The starting design was a 93-residue minibinder that rested its third and fourth helices against its target, a pyridoxamine 5'-phosphate oxidase putative domain-containing protein from the Terrabacteria group. All structures and binding effects described here are computed predictions, not experimental findings.

Target sequence: MLEKSTTLTKGLLEIMPDPQPVTIVSVEGNPAHVVNTWSDSVQVIDDQTFLIPAAGMRSIEADVQKKSSPLTIAFGSKKFAGTDGMGRGYHVHATGEFLASGEYFDQMKANFPWLREVLVVHVTDVEQKI

Starting binder sequence: SEAFRRQLEEILEALRREARRYGVDEEELEALIADLRAAGEEELRDPDSEIHDFLERLWYAIRDFFKTNGSGSRGVEAFEAYNRAMLEILRNN

The predicted pose of the binder on its target:
Amino acid sequence: MLEKSTTLTKGLLEIMPDPQPVTIVSVEGNPAHVVNTWSDSVQVIDDQTFLIPAAGMRSIEADVQKKSSPLTIAFGSKKFAGTDGMGRGYHVHATGEFLASGEYFDQMKANFPWLREVLVVHVTDVEQKI
Amino acid sequence: SEAFRRQLEEILEALRREARRYGVDEEELEALIADLRAAGEEELRDPDSEIHDFLERLWYAIRDFFKTNGSGSRGVEAFEAYNRAMLEILRNN
Repeated sequence: MLEKSTTLTKGLLEIMPDPQPVTIVSVEGNPAHVVNTWSDSVQVIDDQTFLIPAAGMRSIEADVQKKSSPLTIAFGSKKFAGTDGMGRGYHVHATGEFLASGEYFDQMKANFPWLREVLVVHVTDVEQKI
Repeated sequence: SEAFRRQLEEILEALRREARRYGVDEEELEALIADLRAAGEEELRDPDSEIHDFLERLWYAIRDFFKTNGSGSRGVEAFEAYNRAMLEILRNN
């Protein structure tokens, strides 16, 4: 059965270390803004919070900061079985916060020397799509 | 700028140092370094350049180099040593 939760699920946490593209969508853009990162660059803080390192991402930063845009973040991997064969995928609905300093920033900077800002993701819900 | 060129050369020297400790092919290493230097010079000529975006691309290229030319944990250790050097170089700016 497809997972649905208000917290990060075991199945999603399992695929995050696999270095697959992650797509981040902000619907408040016109057209909607889309940026990408890598799944293995994500750092989980707790069951409703994870960090994404940003070099660019200025379009979604503007949407989040100026329009309070929610985010949809898509994860997937063909290396893991989903509900109907190989391939597992999730949509994460969340709010976000871009920080240029602080404990989360310092934590991410230690691993990503190119860091401009950290995107702190506050999970609203997690939906398994396949 | 001249500061960026100095910083890039420090990063490339750190790459060279750590890759040599690991014992990689000298020709592949010097080819990578030449490509990265050329990319840096092209970045300097681009008025729309954003330094963080360039440094991210550079970082991934170097990580991929160690993954391709590494054998397991030694490649990981070499890249981690390089990464600490890159962090230190950028912190001084």

On binder helix 3, His52, Leu55, Glu56 and Trp59 gathered around the target's Trp114, while Asp53 reached the target's Gly56. Farther along, Tyr60 met the target's Trp38 and Ser41, and Arg63 paired with the target's Asp40. Binder helix 4 surrounded the target's Pro113 with Asn83, Met86, Leu87 and Leu90. From a binder loop, Glu50 formed a salt bridge with the target's Arg58. This design served as the first lead, and each candidate was made from, and compared with, the current lead.

## Candidate 1: positions 56 and 60

With tryptophan in place of Glu56 and leucine in place of Tyr60, the binder was predicted to engage the target far worse than the current lead did. On helix 3, Glu56 had lain against the target's Ala55 and Trp114, while Tyr60 had touched the target's Trp38 and hydrogen-bonded to its Ser41. The candidate had no reliable bound structure. Leucine cannot make that hydrogen bond and tryptophan may have crowded its site, so either could have contributed.

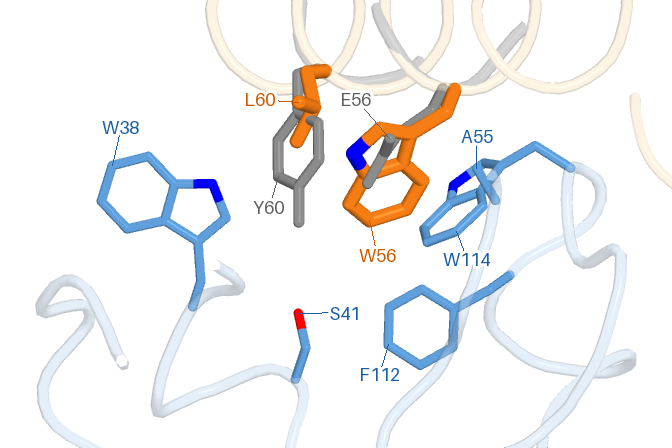
Tryptophan in place of Glu56 and leucine in place of Tyr60, overlaid on the earlier pose, with old side chains gray, new ones orange, and target Trp38, Ser41, Ala55 and Trp114 blue. Here and below, any dashes link polar atoms that lie close in one sampled model; only those that persist from model to model count as bonds in the text.

## Candidate 2: positions 56, 83 and 87

With valine in place of Glu56, leucine in place of Asn83 and phenylalanine in place of Leu87, the binder was expected to bind far less tightly. On helix 4, Asn83 had hydrogen-bonded to the backbone of the target's Asn111, and Leu87 had covered the target's Lys109, Ala110 and Pro113. No convincing placement emerged, perhaps because the mutations removed that bond while reshaping both contact helices.

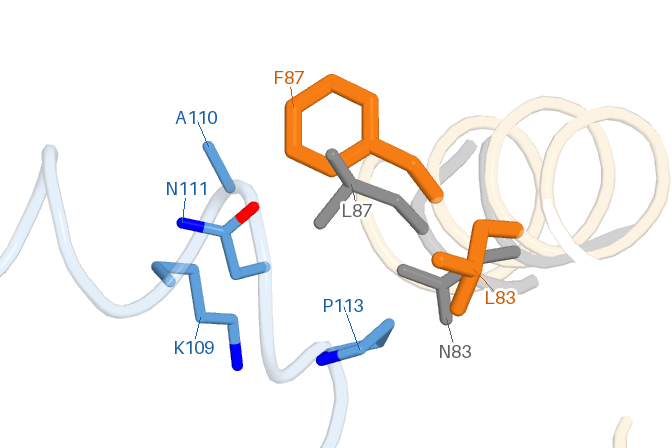
Phenylalanine in place of Leu87 and leucine in place of Asn83, overlaid on the earlier pose beside target Lys109, Ala110, Asn111 and Pro113.

## Candidate 3: positions 52 and 90

Within the binder, tryptophan in place of His52 and isoleucine in place of Leu90 left predicted affinity about the same. His52 had contacted the target's Ala55 and Arg116 and hydrogen-bonded to the backbone of its Trp114. Tryptophan traded that bond for added packing against the target's Trp114 and Leu115, while the binder's Leu55 lost its contact. Isoleucine still touched the target's Pro113. Gains and losses may have cancelled, and neither mutation was kept.

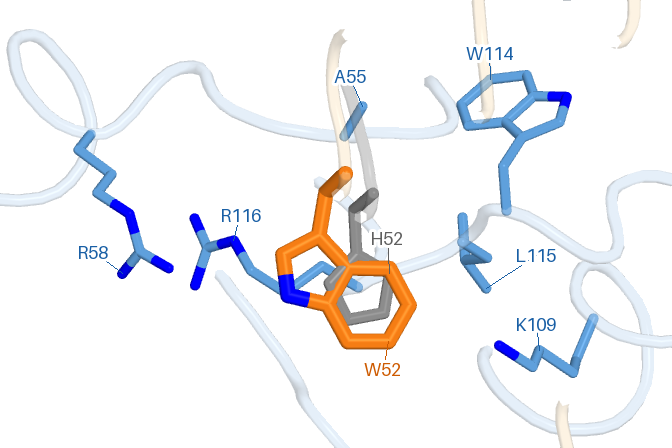
Tryptophan in place of His52, with target Ala55, Trp114, Leu115 and Arg116.

## Candidate 4: positions 53 and 59

Introducing tryptophan in place of Asp53 and valine in place of Trp59 brought a steep decline in predicted binding. Asp53 had hydrogen-bonded to the backbone of the target's Gly56, and Trp59 had rested on the target's Phe112 and Trp114. The candidate could not be placed with confidence. Valine was probably too small to cover those aromatic rings, and tryptophan may have been too bulky at position 53.

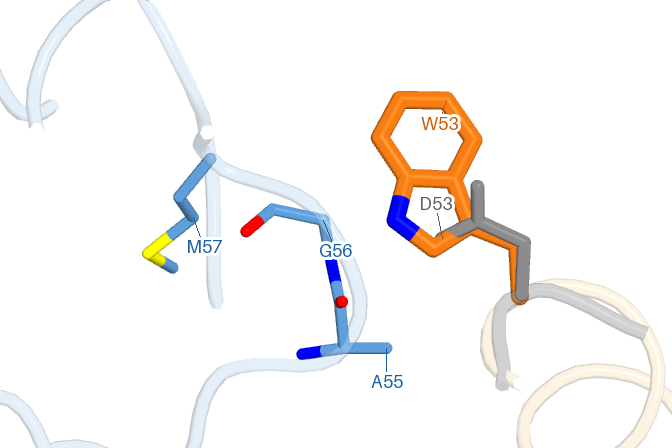
Tryptophan in place of Asp53, overlaid on the earlier pose beside target Ala55, Gly56 and Met57.

## Candidate 5: positions 52 and 67

The modelled interaction of the candidate with tyrosine in place of His52 and arginine in place of Lys67 gained strength over the current lead. Tyrosine gave up histidine's backbone hydrogen bond but lay against the target's Leu115 as well as its Ala55 and Arg116. Farther along helix 3, Lys67 had made no lasting contact, whereas arginine joined the binder's Arg63 in pairing with the target's Asp40. The packing, the new salt bridge or both could explain the gain. This candidate became the current lead.

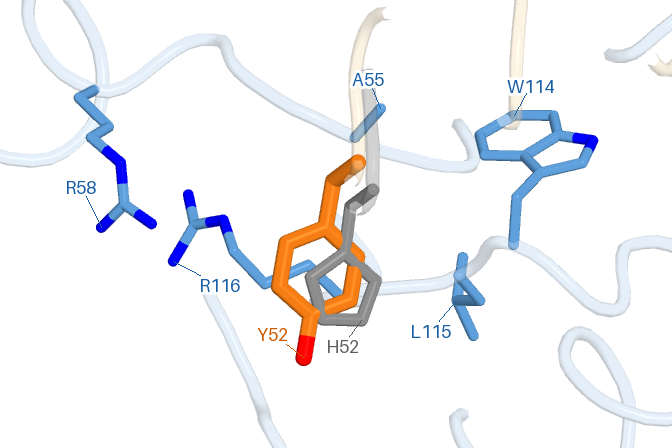
Tyrosine in place of His52, with target Ala55, Trp114, Leu115 and Arg116.

## Candidate 6: positions 52 and 60

Proline in place of Tyr52 and arginine in place of Tyr60 led to a large loss of predicted affinity. Both rings had packed against the target, Tyr52 around its Leu115 and Tyr60 on its Trp38, and no dependable complex was found without them. Proline offers less surface and can distort a helix, while arginine would bring charge to an aromatic contact, so either may have hurt.

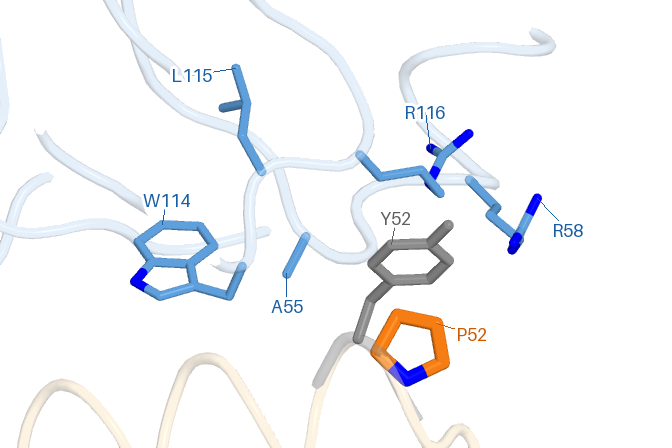
Proline in place of Tyr52, overlaid on the earlier pose beside target Ala55, Leu115 and Arg116.

## Candidate 7: positions 50, 53 and 70

With aspartate in place of Glu50, glutamate in place of Asp53 and isoleucine in place of Gly70, the binder was predicted to engage the target better than the current lead did. Asp50 preserved the salt bridge to the target's Arg58. The longer Glu53 exchanged a backbone hydrogen bond for packing against the target's Ala55 and Gly56, and the binder's Leu87 regained contact with the target's Ala110. Ile70, in a binder loop, had no steady partner. A closer fit may have helped, though no mutation was tested alone. All three were carried forward.

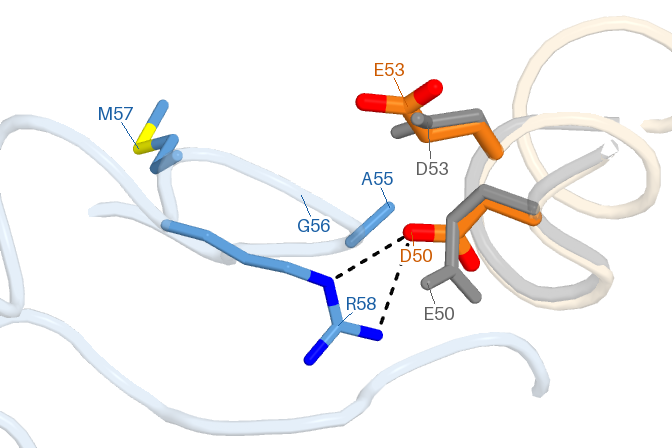
Glutamate in place of Asp53 and aspartate in place of Glu50, with target Ala55, Gly56, Met57 and Arg58.

## Candidate 8: positions 55, 67 and 90

With phenylalanine in place of Leu55 and aspartate in place of both Arg67 and Leu90, the binder was expected to bind far less tightly. Leu55 had only grazed the target's Trp114, but Arg67 had paired with its Asp40 and Leu90 had leaned on its Pro113. None of the replacements held a contact, the binder shifted, and its Arg63 also lost its salt bridge. Charge repulsion at position 67 and lost nonpolar packing at position 90 are plausible causes.

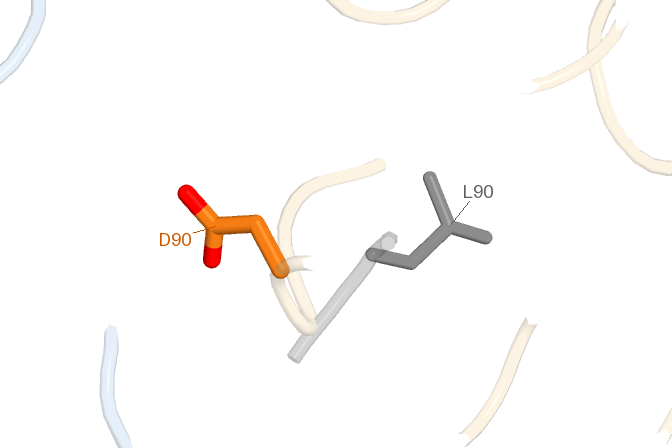
Aspartate in place of Leu90, with the old binder overlaid on the new pose and no target residue near enough to draw.

## Candidate 9: positions 56 and 63

Within the binder, isoleucine in place of Glu56 and histidine in place of Arg63 sharply decreased predicted affinity. The bound arrangement was uncertain. Histidine, shorter than arginine and mostly neutral, probably could not sustain the salt bridge to the target's Asp40. Branched isoleucine may also have fitted poorly where glutamate had lain along the target's Ala55 and Trp114.

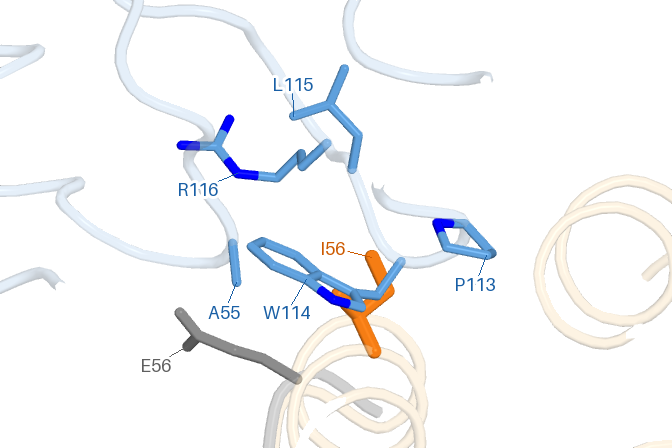
Isoleucine in place of Glu56, overlaid on the earlier pose beside target Ala55 and Trp114.

## Candidate 10: positions 52 and 90

Introducing histidine in place of Tyr52 and arginine in place of Leu90 produced a large decline in modelled binding. No trustworthy placement remained. Histidine had been accommodated in the starting design, which casts suspicion on the charged arginine replacing leucine against the target's Pro113. However, losing tyrosine's contact with the target's Leu115 may also have mattered.

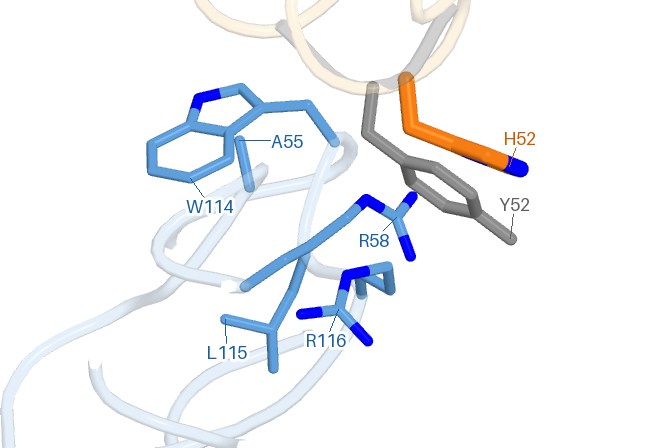
Histidine in place of Tyr52, overlaid on the earlier pose beside target Ala55, Leu115 and Arg116.

## Candidate 11: positions 56, 63 and 90

With aspartate in place of Glu56, leucine in place of Arg63 and glutamine in place of Leu90, the computed interaction lost much of its strength against the current lead. Without a reliable complex, the causes can only be inferred. Aspartate has less reach toward the target's Trp114, leucine cannot form a salt bridge with its Asp40, and glutamine is a more polar partner for its Pro113.

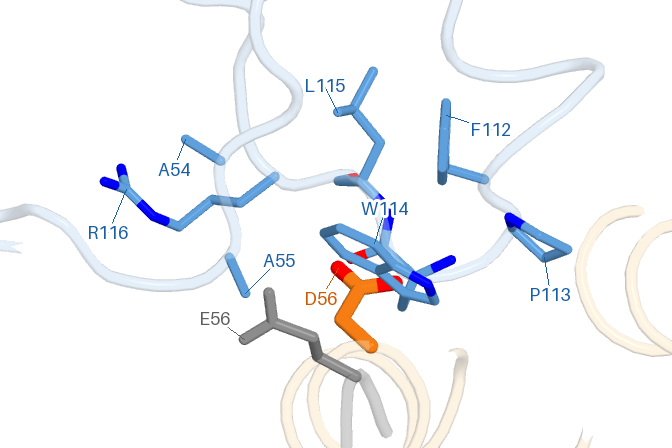
Aspartate in place of Glu56, overlaid on the earlier pose beside target Ala55, Pro113 and Trp114.

## Candidate 12: positions 52 and 53

Glutamate in place of Tyr52 and tyrosine in place of Glu53 gave a large predicted affinity loss. Swapping these neighbours preserved the overall charge but left no well-defined binding mode. Placement apparently mattered: the ring had suited the target's Ala55, Leu115 and Arg116, and the slimmer glutamate had fitted beside its Gly56.

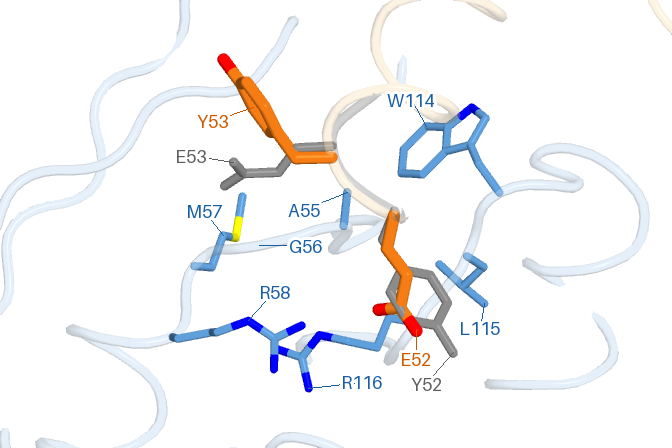
Tyrosine in place of Glu53 and glutamate in place of Tyr52, overlaid on the earlier pose beside target Ala55, Gly56, Leu115 and Arg116.

## Candidate 13: positions 52 and 60

With phenylalanine in place of Tyr52 and tryptophan in place of Tyr60, predicted engagement of the target was far worse than with the current lead. The binder shifted, and Phe52 retained only the target's Arg116. Trp60 still touched the target's Trp38 but made no hydrogen bond to its Ser41. Both mutations kept a ring and removed a hydroxyl, suggesting that aromatic character alone was insufficient at one or both sites.

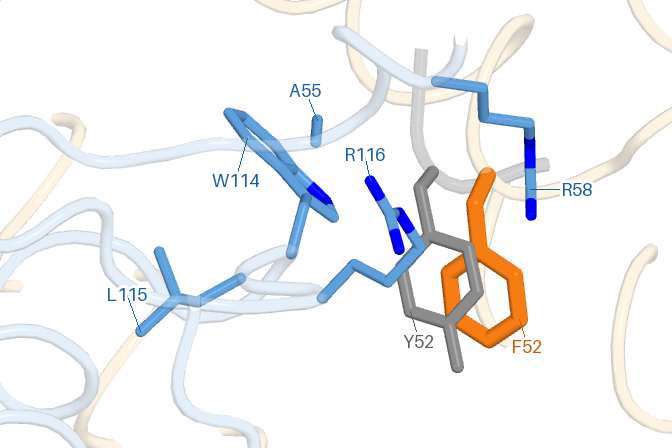
Phenylalanine in place of Tyr52, with target Ala55, Leu115 and Arg116.

## Candidate 14: positions 76 and 77

With lysine in place of both Val76 and Glu77, the binder was expected to bind more tightly. Neither helix 4 position made steady contact with the target before or after, so contacts do not explain the gain. Longer-range electrostatics or an effect on the helix itself are possibilities. Both lysines passed into the current lead.

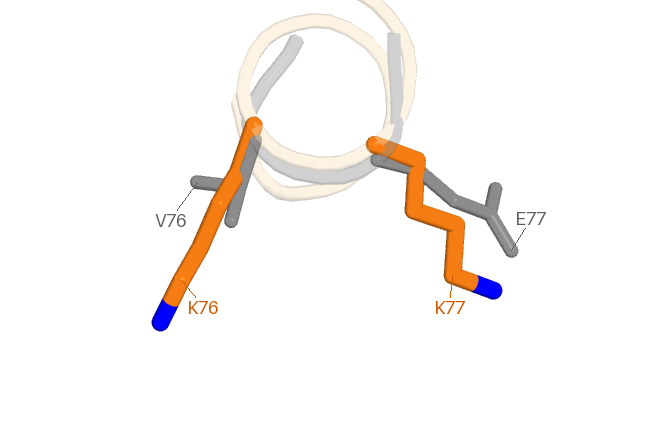
Lysine in place of both Val76 and Glu77, with no target residue near enough to draw.

## Candidate 15: positions 52, 56 and 83

Within the binder, tryptophan in place of Tyr52, glutamine in place of Glu56 and aspartate in place of Asn83 greatly decreased computed affinity. The candidate found no convincing position on the target. Tryptophan had been tolerated in candidate 3, which points tentatively to the other mutations. Glutamine removed a charge beside the target's Ala55 and Trp114, and aspartate lacks the amide that may have been needed to bond with the backbone of its Asn111.

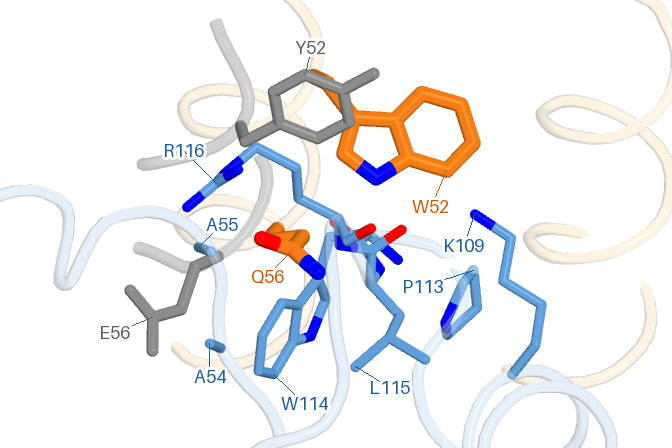
Tryptophan in place of Tyr52 and glutamine in place of Glu56, overlaid on the earlier pose beside target Ala55, Trp114, Leu115 and Arg116.

## Candidate 16: positions 60, 63 and 83

Introducing valine in place of Tyr60, histidine in place of Arg63 and leucine in place of Asn83 caused a steep decline in predicted binding. In the current lead, Tyr60 lay against the target's Trp38 and Trp114. No reliable complex emerged, plausibly because this packing was lost along with polar links to the target's Ser41, Asp40 and Asn111.

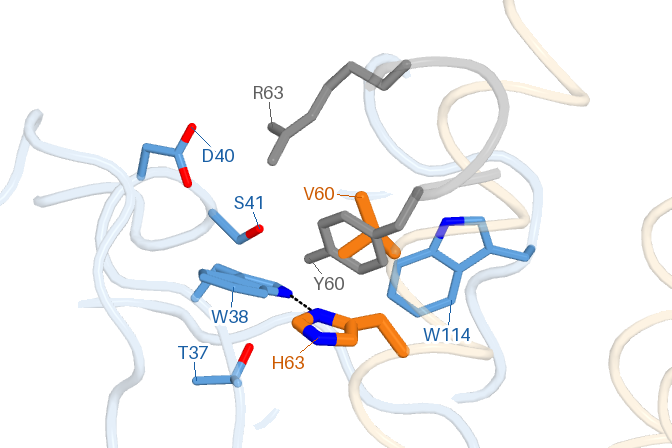
Valine in place of Tyr60 and histidine in place of Arg63, with target Trp38, Asp40, Ser41 and Trp114.

## Candidate 17: positions 53 and 83

The modelled interaction of the candidate with aspartate in place of Glu53 and phenylalanine in place of Asn83 was far weaker than that of the current lead. Its placement was uncertain. Aspartate may have surrendered glutamate's packing against the target's Ala55 and Gly56, but earlier leads had accommodated it. The likelier cause was phenylalanine, which is bulky for the space beside the target's Pro113 and cannot replace the hydrogen bond to its Asn111.

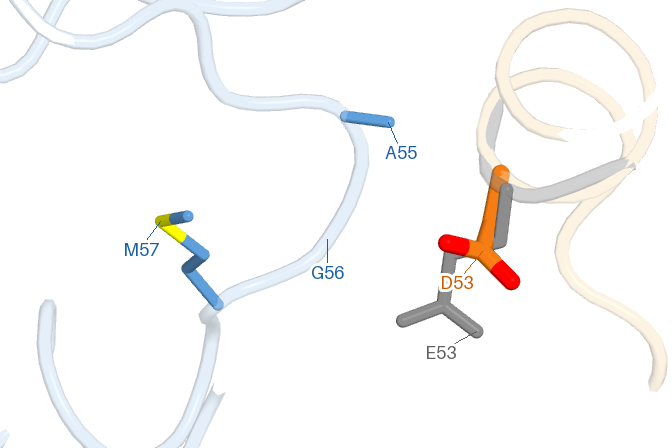
Aspartate in place of Glu53, overlaid on the earlier pose beside target Ala55, Gly56 and Met57.

## The final design and what the target favors

The best design was candidate 14, which had a confidently modelled interface and was predicted to bind far better than the starting design. It had acquired Asp50, Tyr52, Glu53, Arg67, Ile70, Lys76 and Lys77.

Final binder sequence: SEAFRRQLEEILEALRREARRYGVDEEELEALIADLRAAGEEELRDPDSDIYEFLERLWYAIRDFFRTNISGSRGKKAFEAYNRAMLEILRNN

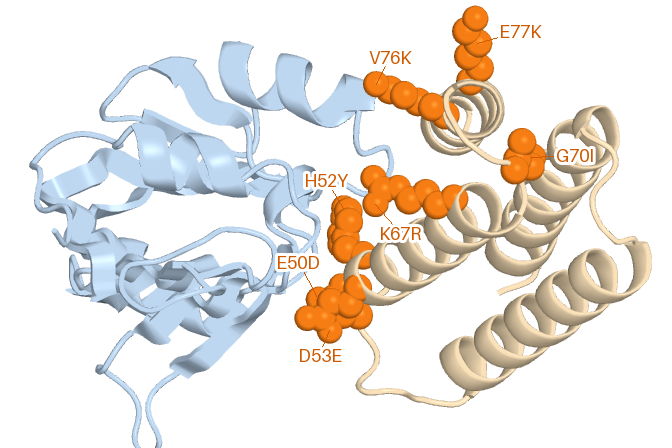
The whole final complex, with the target pale blue, the binder pale orange and side chains that differ from the start shown as orange spheres.

Because mutations always came in groups, preferences at single positions remain inferences. The predictions favor a binder that encloses the target's loop from Phe112 to Arg116. On binder helix 3, that means tyrosine at 52, glutamate at 56 and tryptophan at 59. On helix 4, it means nonpolar side chains at 86, 87 and 90 around the target's Pro113, with asparagine at 83 bonding to the nearby target backbone.

Around this core, the predictions favor an acidic residue at binder position 50 for the target's Arg58, glutamate at 53 beside its Ala55 and Gly56, tyrosine at 60 for its Trp38 and Ser41, and arginines at 63 and 67 for its Asp40. Lysines at binder positions 76 and 77 were favored as a pair without steady contact.

The predictions argue against polar or charged side chains at binder position 90, large rings at 53 and an acid at 67. They also favor leaving the binder's Glu56, Trp59, Tyr60, Arg63 and Asn83 alone, since every candidate that altered any of them fared far worse, even when the replacement was chemically similar.